The starting design is an antibody Fv modelled against a MoaD family protein from Planctomycetales, whose sequence here may be just one domain. The structures and every gain or loss in binding described below are computed, not measured.

Target sequence: MKTRLLIPAVLRKYSNDELEISFDGDTVGELLRQLKQVNPAVYGCICDETGRMRKHINLFLDNKILRRDDFDRKLEPGVVVSVFQAVSGG

Starting design: VH: EVKLEESGGGLVQAGGSMKLSCVASGFTFSRFSMNWVRQSPEKGLEWVAEIKSKTLSYATHYAESVKGRFSISRDDSRSTVYLQMNNLRAEDTGIYYCTRWQFLNNQITTYWGQGTSVTVSS VL: DIVLTQSPASLAVSPGQRATISCRPSESISENGIDWMNWFQQKPGQPPKLLIYAASILASGVPARFTGSGSGTDFSLNIHPMEEDDIAMYFCQQMEGDKQTFGGGTKLEIK

Predicted starting complex, target first:
């Protein structure tokens, strides 16, 4: 079962109105690498040009916050990865 | 509509045991970590235990105050989470809530049951 | 474990005035620039209700008179203008890592 990446509505314009993208891969880092190839615009919203996660972006694995250091974390089949982007305002 | 319904509380003597249940509906239960949170007038809200989803290998975590005495478990086929409480103490008295939260589309929503009352008499 | 020191324990505020509740974690709760401090309201006989998450984001359906602010080890919940419907217990909560902790609570009353 593929890993699914859920895109918040505020980023819809970068994903051609798709709010879910499916990937094959065993880690968060592999997911992000594939995302960079498949949709560089969405990837650029999440990561900077050095491959580090941008400030005020968090990822969730199902309903648990992924710590930014945890890119080597193994993704079990069927897990949902969600993007949280803090709304600007402070 | 998400619903969580706790049961199994009541009066129990110190040193005794009790098992709480929480039946869930309105969501894909197996995909969510589930929590127990208790409340007393003296201590307020206190997180008790978590059992993670199937996709997070059913990992369990406990508050230090209950570790070794309480055991959280789940039966995904019955959409039910359990809390086995052993060697109960007066300080375990309180209302026990089954809770879960959800992150979706930049929003957090929390879901709580109505709670089940546990009284530990000395 | 992270300890949340919430103050005051009790607060009385006149309708229309400002209520301010403080929460200080024992260490930073930031994850990648987001402070995962949440605020809950609890009315008698009800389970807690989420008001604010990630320090300052208003939960769905919560009136704009509730605001959250702060960073690092100092956070606050503000209610302005205070309304009678706001009489409740208030709790801060952190959710960074595998364990959750709550503040000791603040009882908010009409003055």
């Amino acid at each position: 079962m593929k890993t699914r990446l859920l895109i918040p509505a505020v980023l819809r314009k970068y994903s051609n109105d798709e709010l879910e993208i499916s990937f094959d891969g065993d880690t968060v880092g592999e997911l992000l690498r594939q995302l960079k190839q498949v949709n560089p615009a969405v990837y650029g919203c999440i990561c900077d040009e050095t491959g580090r996660m941008r400030k005020h972006i968090n990822l969730f694995l199902d309903n648990k916050i992924l710590r930014r250091d945890d890119f080597d974390r193994k993704l079990e089949p069927g897990v949902v990865v969600s993007v949280f982007q803090a709304v600007s305002g402070g | 509509e998400v619903k969580l319904e706790e049961s199994g509380g009541g009066l129990v003597q110190a040193g005794g045991s009790m098992k709480l249940s929480c039946v869930a509906s309105g969501f894909t239960f197996s995909r969510f970590s589930m929590n127990w949170v208790r409340q007393s007038p003296e201590k307020g809200l206190e997180w008790v235990a978590e059992i993670k989803s199937k996709t997070l290998s059913y990992a369990t975590h406990y508050a230090e105050s209950v570790k070794g005495r309480f055991s959280i478990s789940r039966d995904d086929s019955r959409s039910t989470v359990y809390l086995q409480m052993n060697n109960l103490r007066a300080e375990d008295t309180g209302i026990y809530y089954c809770t879960r939260w959800q992150f979706l589309n930049n929003q957090i929503t929390t879901y709580w049951g109505q709670g089940t009352s546990v009284t530990v008499s000395s | 474990d992270i300890v949340l020191t919430q103050s005051p324990a009790s607060l009385a505020v006149s309708p229309g005035q400002r209520a301010t509740i403080s929460c200080r974690p024992s260490e930073s709760i930031s994850e990648n620039g987001i402070d995962w401090m949440n605020w809950f309201q609890q009315k008698p006989g009800q389970p807690p209700k989420l008001l604010i998450y990630a320090a300052s984001i208003l939960a769905s359906g919560v009136p704009a008179r509730f605001t959250g602010s702060g960073s690092g080890t100092d956070f606050s919940l503000n209610i302005h203008p205070m309304e009678e419907d706001d009489i409740a217990m208030y709790f801060c909560q952190q959710m960074e890592g595998d364990k959750q902790t709550f503040g000791g609570g603040t009882k908010l009353e009409i003055k």

Residues are numbered sequentially along each chain, not by an antibody scheme. The heavy-chain H1 and H2 loops meet the target's D62–K64 loop, with salt bridges from heavy-chain R31 to target D62 and from heavy-chain E50 to target K64. The H3 loop and the light-chain L1 loop share a strand surface that includes target F60 and F84, and L1 also hydrogen-bonds along target R54–N58. Each candidate makes one substitution in the working design, the best so far, and is compared with it.

The first candidate is light-chain M95I, in L3, where the methionine only grazes target I65. Predicted binding is essentially unchanged. Isoleucine sits more fully against I65, but light-chain N32 loses contact with target R68, and the two effects may cancel. The working design keeps M95.

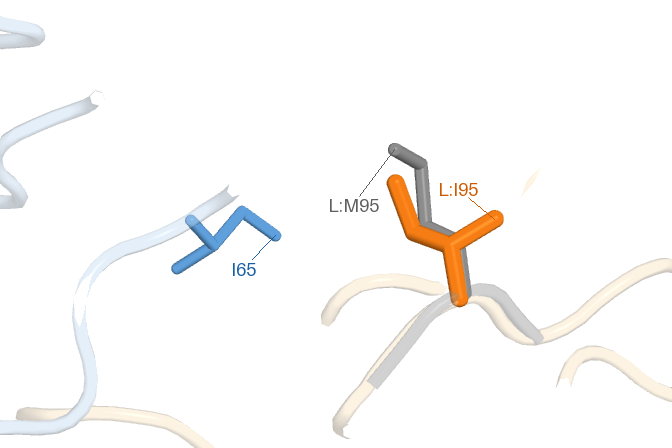
Light-chain M95I beside target I65, with the old side chain gray, the new one orange and target residues blue. Dashes in these pictures mark polar contacts in a single prediction; the text follows the consensus of the predictions, so the two can differ.

Light-chain E31K reverses a charge in L1. The glutamate lies against target R67, hydrogen-bonds to the backbone of target R68 and uses its own backbone to bond with target N58. The result is a large predicted loss. The variant cannot be placed reliably, so its contacts are unknown, but a lysine facing two arginines is probably repelled. E31 stays.

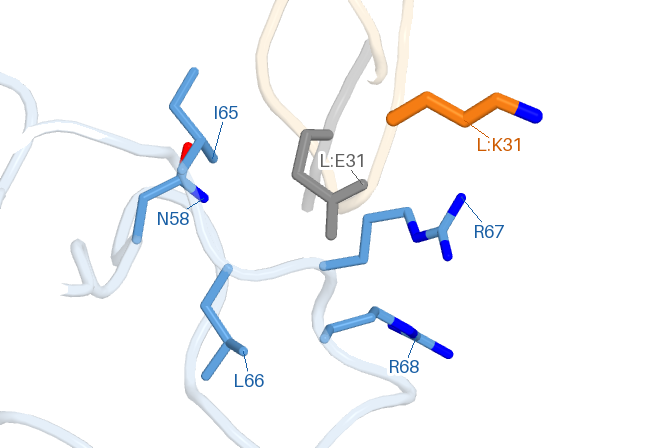
Light-chain E31K, overlaid on the earlier pose, near target N58, R67 and R68.

In H3, heavy-chain N105D changes an asparagine that hydrogen-bonds to the backbone of target A9. This brings a predicted gain. Aspartate keeps that bond and adds a salt bridge to target R12, in the same helix. Contacts shift elsewhere too, but the likeliest explanation is that a side chain of nearly identical shape now offers the arginine an opposite charge. D105 enters the working design.

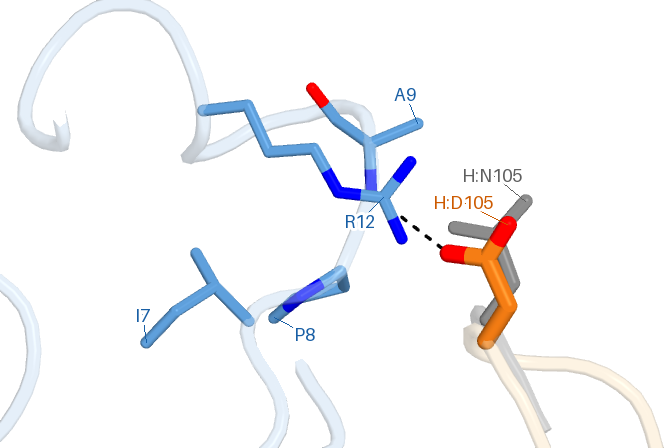
Heavy-chain N105D with target I7, P8, A9 and R12.

Heavy-chain T55W enlarges an H2 residue that nestles among target L61, L75, E76 and V79. A predicted loss follows. Tryptophan touches E76, G78 and V79 but leaves both leucines, and the salt bridge from heavy-chain R31 to target D62 disappears. The ring seems too big for the threonine's niche and may displace neighbouring residues, so T55 is retained.

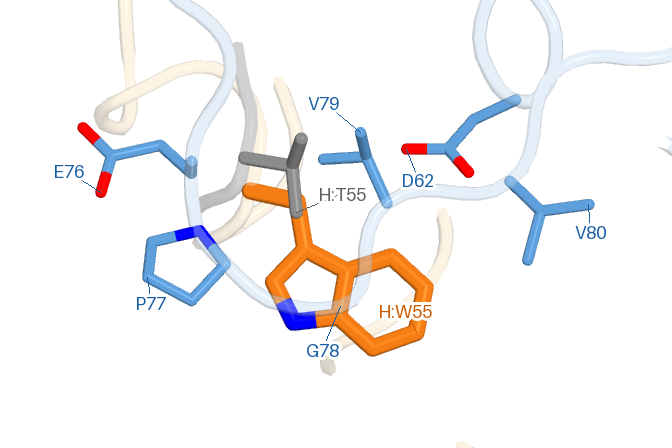
Heavy-chain T55W near target D62, E76, G78 and V79, with the old binder overlaid on the new pose.

Heavy-chain W101L removes an aromatic ring from H3. The tryptophan contacts target F60 and N63, hydrogen-bonding to N63 through both its backbone and its side chain. The candidate shows a predicted gain. Leucine keeps the backbone bond and still rests against N63, but gives up F60 and the side-chain bond, while light-chain M95 settles against target I65. These contacts do not readily explain the gain, though a smaller residue may let the surfaces fit more comfortably. L101 is carried forward.

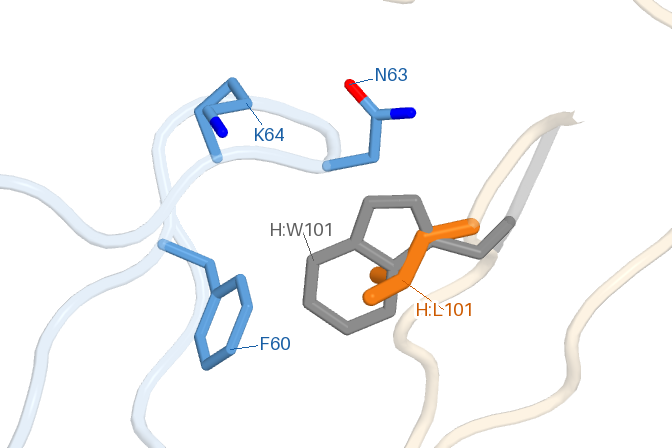
Heavy-chain W101L beside target F60, N63 and K64.

Nearby, heavy-chain F103W replaces a phenylalanine that lies against target F60, S82, V83 and F84. The predicted loss is large, and the modelling finds no dependable arrangement for the complex. Phenylalanine probably fills this mostly hydrophobic site already, leaving no room for a double ring. The working design keeps F103.

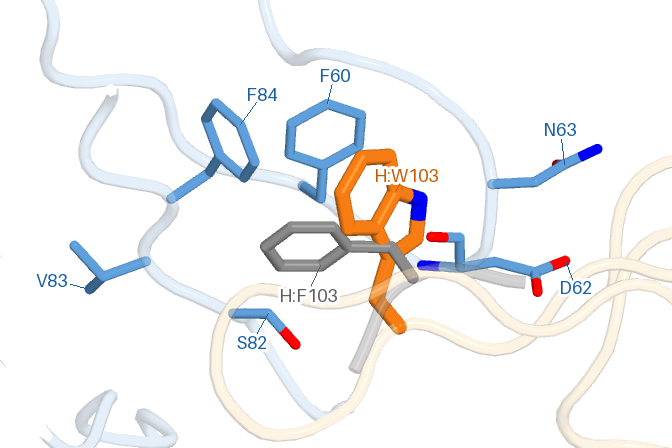
Heavy-chain F103W among target F60, S82, V83 and F84.

Heavy-chain L56V shortens an H2 side chain that touches target L61, K64 and R73. Here the outcome is a large predicted loss. Valine only brushes target D62, and the binder shifts: heavy-chain R31 loses its salt bridge, and heavy-chain S33 loses its contacts with target N63 and K64. Valine apparently cannot reach the surface that steadies this side of the interface, and it is not adopted.

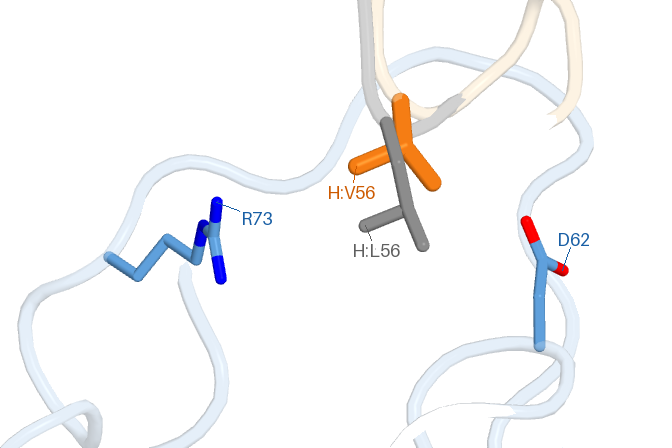
Heavy-chain L56V near target D62 and R73, with the old binder overlaid on the new pose.

Also in H2, heavy-chain K52V replaces a lysine that makes only glancing contact with target K64. Predicted binding stays about level. Valine fits against K64, and light-chain E31 regains a hydrogen bond to the backbone of target R68, yet neither brings a clear benefit. The position seems to contribute little with either residue, and K52 remains.

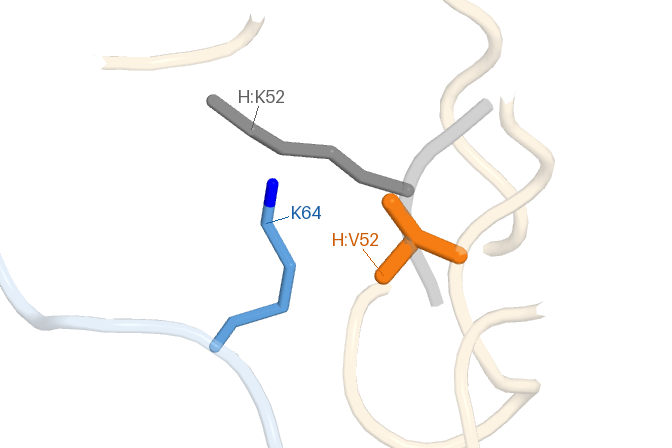
Heavy-chain K52V next to target K64.

Light-chain G33L adds a side chain where the L1 backbone hydrogen-bonds to target H56. It produces a large predicted loss, with no trustworthy model of the bound state. Glycine permits close approach and backbone angles that other residues resist, so leucine may either collide with the target or distort the loop. G33 is kept.

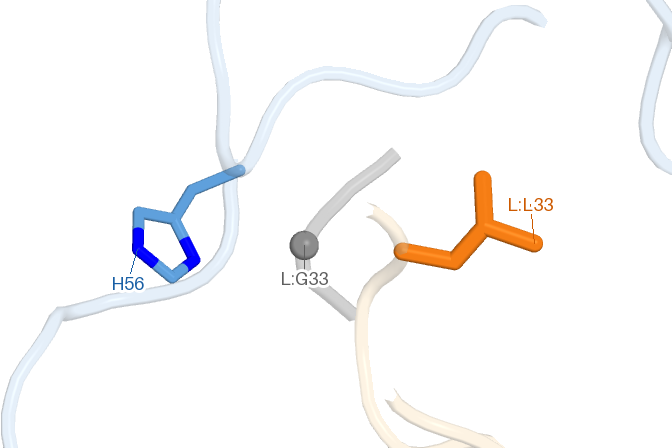
Light-chain G33L, overlaid on the earlier pose, beside target H56.

Heavy-chain L56H puts a polar ring in place of the leucine that meets target L61, K64 and R73. This gives a large predicted loss. Histidine still touches L61 and K64, and it hydrogen-bonds to R73 and the L61 backbone. However, heavy-chain S33 and E50 no longer lie against K64, and S33 loses its bond to target N63. Together with the valine result, this suggests that the site needs both reach and nonpolar character, and that new hydrogen bonds need not repay disturbed packing. Histidine is set aside.

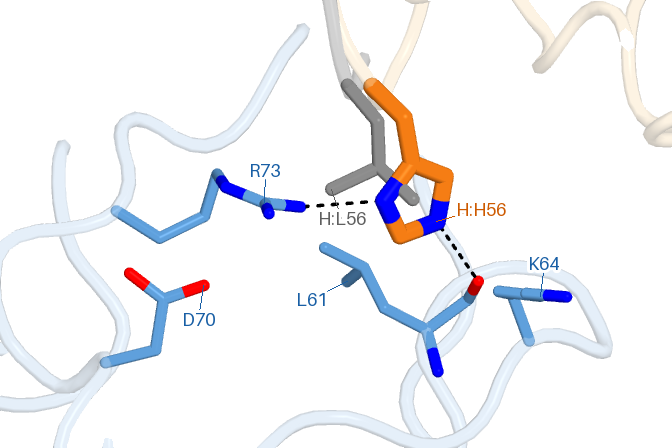
Heavy-chain L56H with target L61, K64, D70 and R73.

Back in H3, heavy-chain N106F replaces an asparagine that touches target P8 and F84 and hydrogen-bonds to the backbone of target Q85. A large predicted loss results, and the binder's position becomes too uncertain to read contacts from. Phenylalanine cannot make the side-chain hydrogen bond and may crowd the site as well. N106 stays in place.

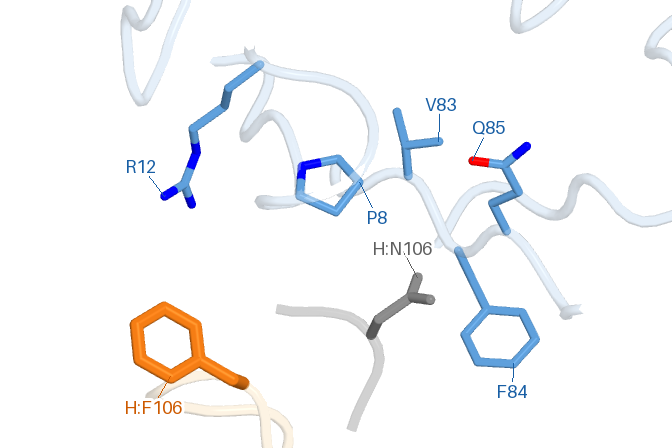
Heavy-chain N106F, overlaid on the earlier pose, near target P8, F84 and Q85.

Light-chain I34L moves the branch point of an L1 side chain that contacts target H56, I57, N58, F84 and A86. The change registers as a predicted loss. Leucine holds only F84 and A86, light-chain E31 and W36 lose their hydrogen bonds to N58, and the heavy-chain R31 salt bridge breaks. Branching close to the backbone probably helps seat L1 against N58, so the working design retains I34.

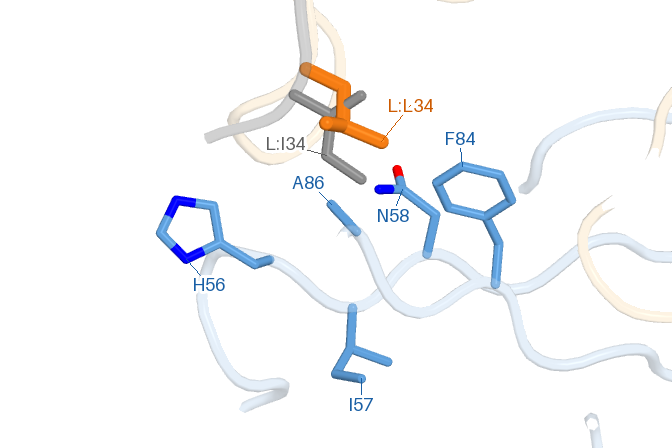
Light-chain I34L among target H56, I57, N58, F84 and A86.

Heavy-chain N106A trims the asparagine that contacts target P8, F84 and Q85 down to a methyl group. There is a predicted loss, though a milder one than with phenylalanine. Alanine scarcely reaches F84 and loses both P8 and the bond to Q85. Since larger and smaller nonpolar residues both fall short, the amide's size and hydrogen bond probably matter together. N106 is kept again.

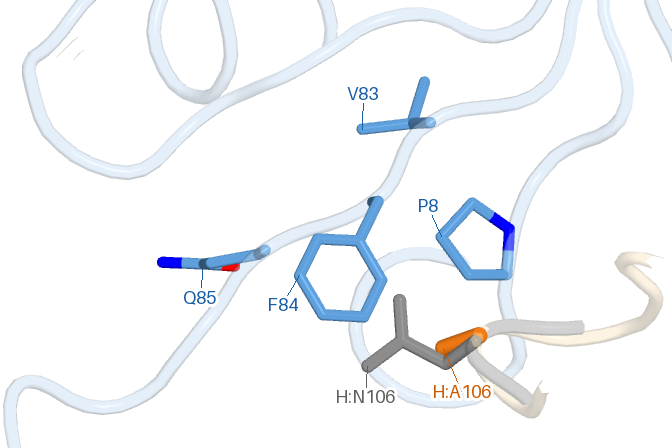
Heavy-chain N106A with target P8, V83, F84 and Q85.

Heavy-chain L56F offers an aromatic ring to the leucine's partners, target L61, K64 and R73. The outcome is a predicted gain. Phenylalanine keeps the same partners, and the only contact lost is between heavy-chain T55 and target E76. Its broad face may better cover L61 and the carbon stems of K64 and R73, supplying the reach that valine lacks without histidine's polarity. F56 joins the working design.

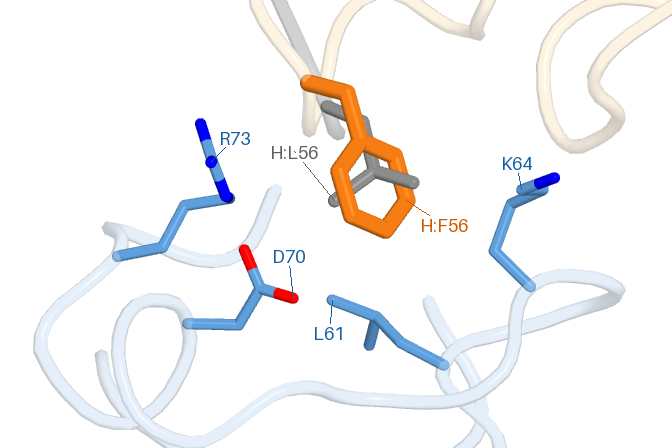
Heavy-chain L56F with target L61, K64, D70 and R73.

Light-chain I34V takes one carbon from the isoleucine, which now touches target H56, N58, F84 and A86. No clear predicted gain or loss emerges. Valine gives up A86 but keeps the others, and light-chain W36 gains contact with N58. Valine shares isoleucine's branch point and leucine does not, which supports the idea that shape near the backbone matters more here than length. I34 remains.

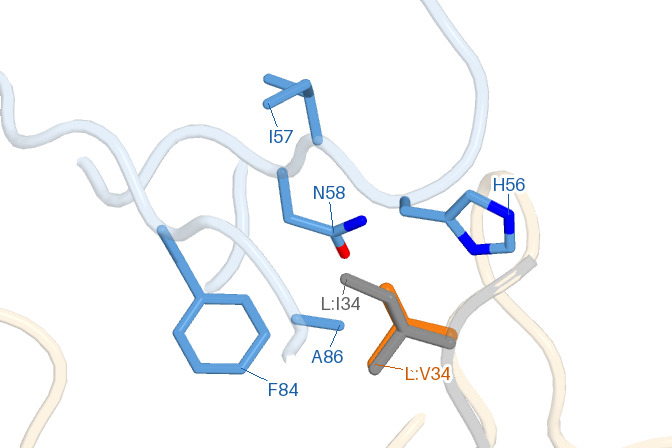
Light-chain I34V among target H56, I57, N58, F84 and A86.

The best design overall carries heavy-chain N105D, W101L and L56F, with the light chain unchanged. It shows a large predicted gain over the start, although confidence in its modelled interface is only moderate.

Final design: VH: EVKLEESGGGLVQAGGSMKLSCVASGFTFSRFSMNWVRQSPEKGLEWVAEIKSKTFSYATHYAESVKGRFSISRDDSRSTVYLQMNNLRAEDTGIYYCTRLQFLDNQITTYWGQGTSVTVSS VL: DIVLTQSPASLAVSPGQRATISCRPSESISENGIDWMNWFQQKPGQPPKLLIYAASILASGVPARFTGSGSGTDFSLNIHPMEEDDIAMYFCQQMEGDKQTFGGGTKLEIK

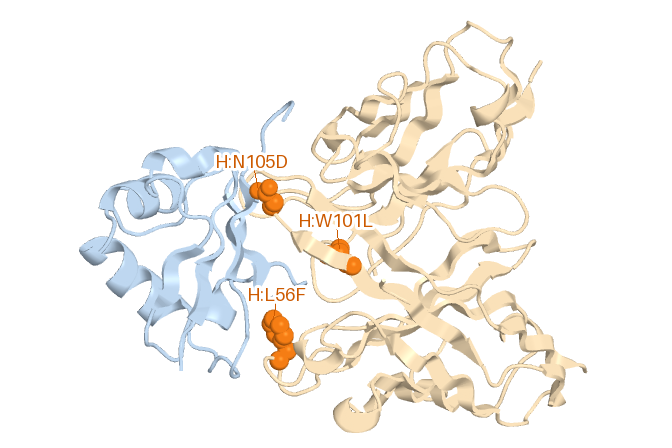
The whole final complex, with the target pale blue, the binder pale orange and the side chains that differ from the start as orange spheres.

For this target, the predictions favor close-fitting hydrophobic residues bordered by well-placed charges. Heavy-chain F103 covers the F60 and F84 surface, alongside light-chain W36 and a residue branched near the backbone, isoleucine or valine, at light-chain 34. Heavy-chain 56 does best with a nonpolar ring against target L61, K64 and R73, while heavy-chain 101 prefers leucine to tryptophan. Acidic residues suit heavy-chain 105, facing target R12, and light-chain 31, facing target R67. Heavy-chain N106 and light-chain G33 are worth preserving for their fit and their bonds to target Q85 and H56. The salt bridges from heavy-chain R31 and E50 to target D62 and K64 persist in the final model, though neither residue is varied directly.

The predictions disfavor tryptophan at heavy-chain 55 or 103, a short or polar residue at heavy-chain 56, and nonpolar replacements at heavy-chain 106. They also weigh against a positive charge at light-chain 31 and leucine at light-chain 33 or 34. The extra contact offered by valine at heavy-chain 52 or isoleucine at light-chain 95 makes little predicted difference.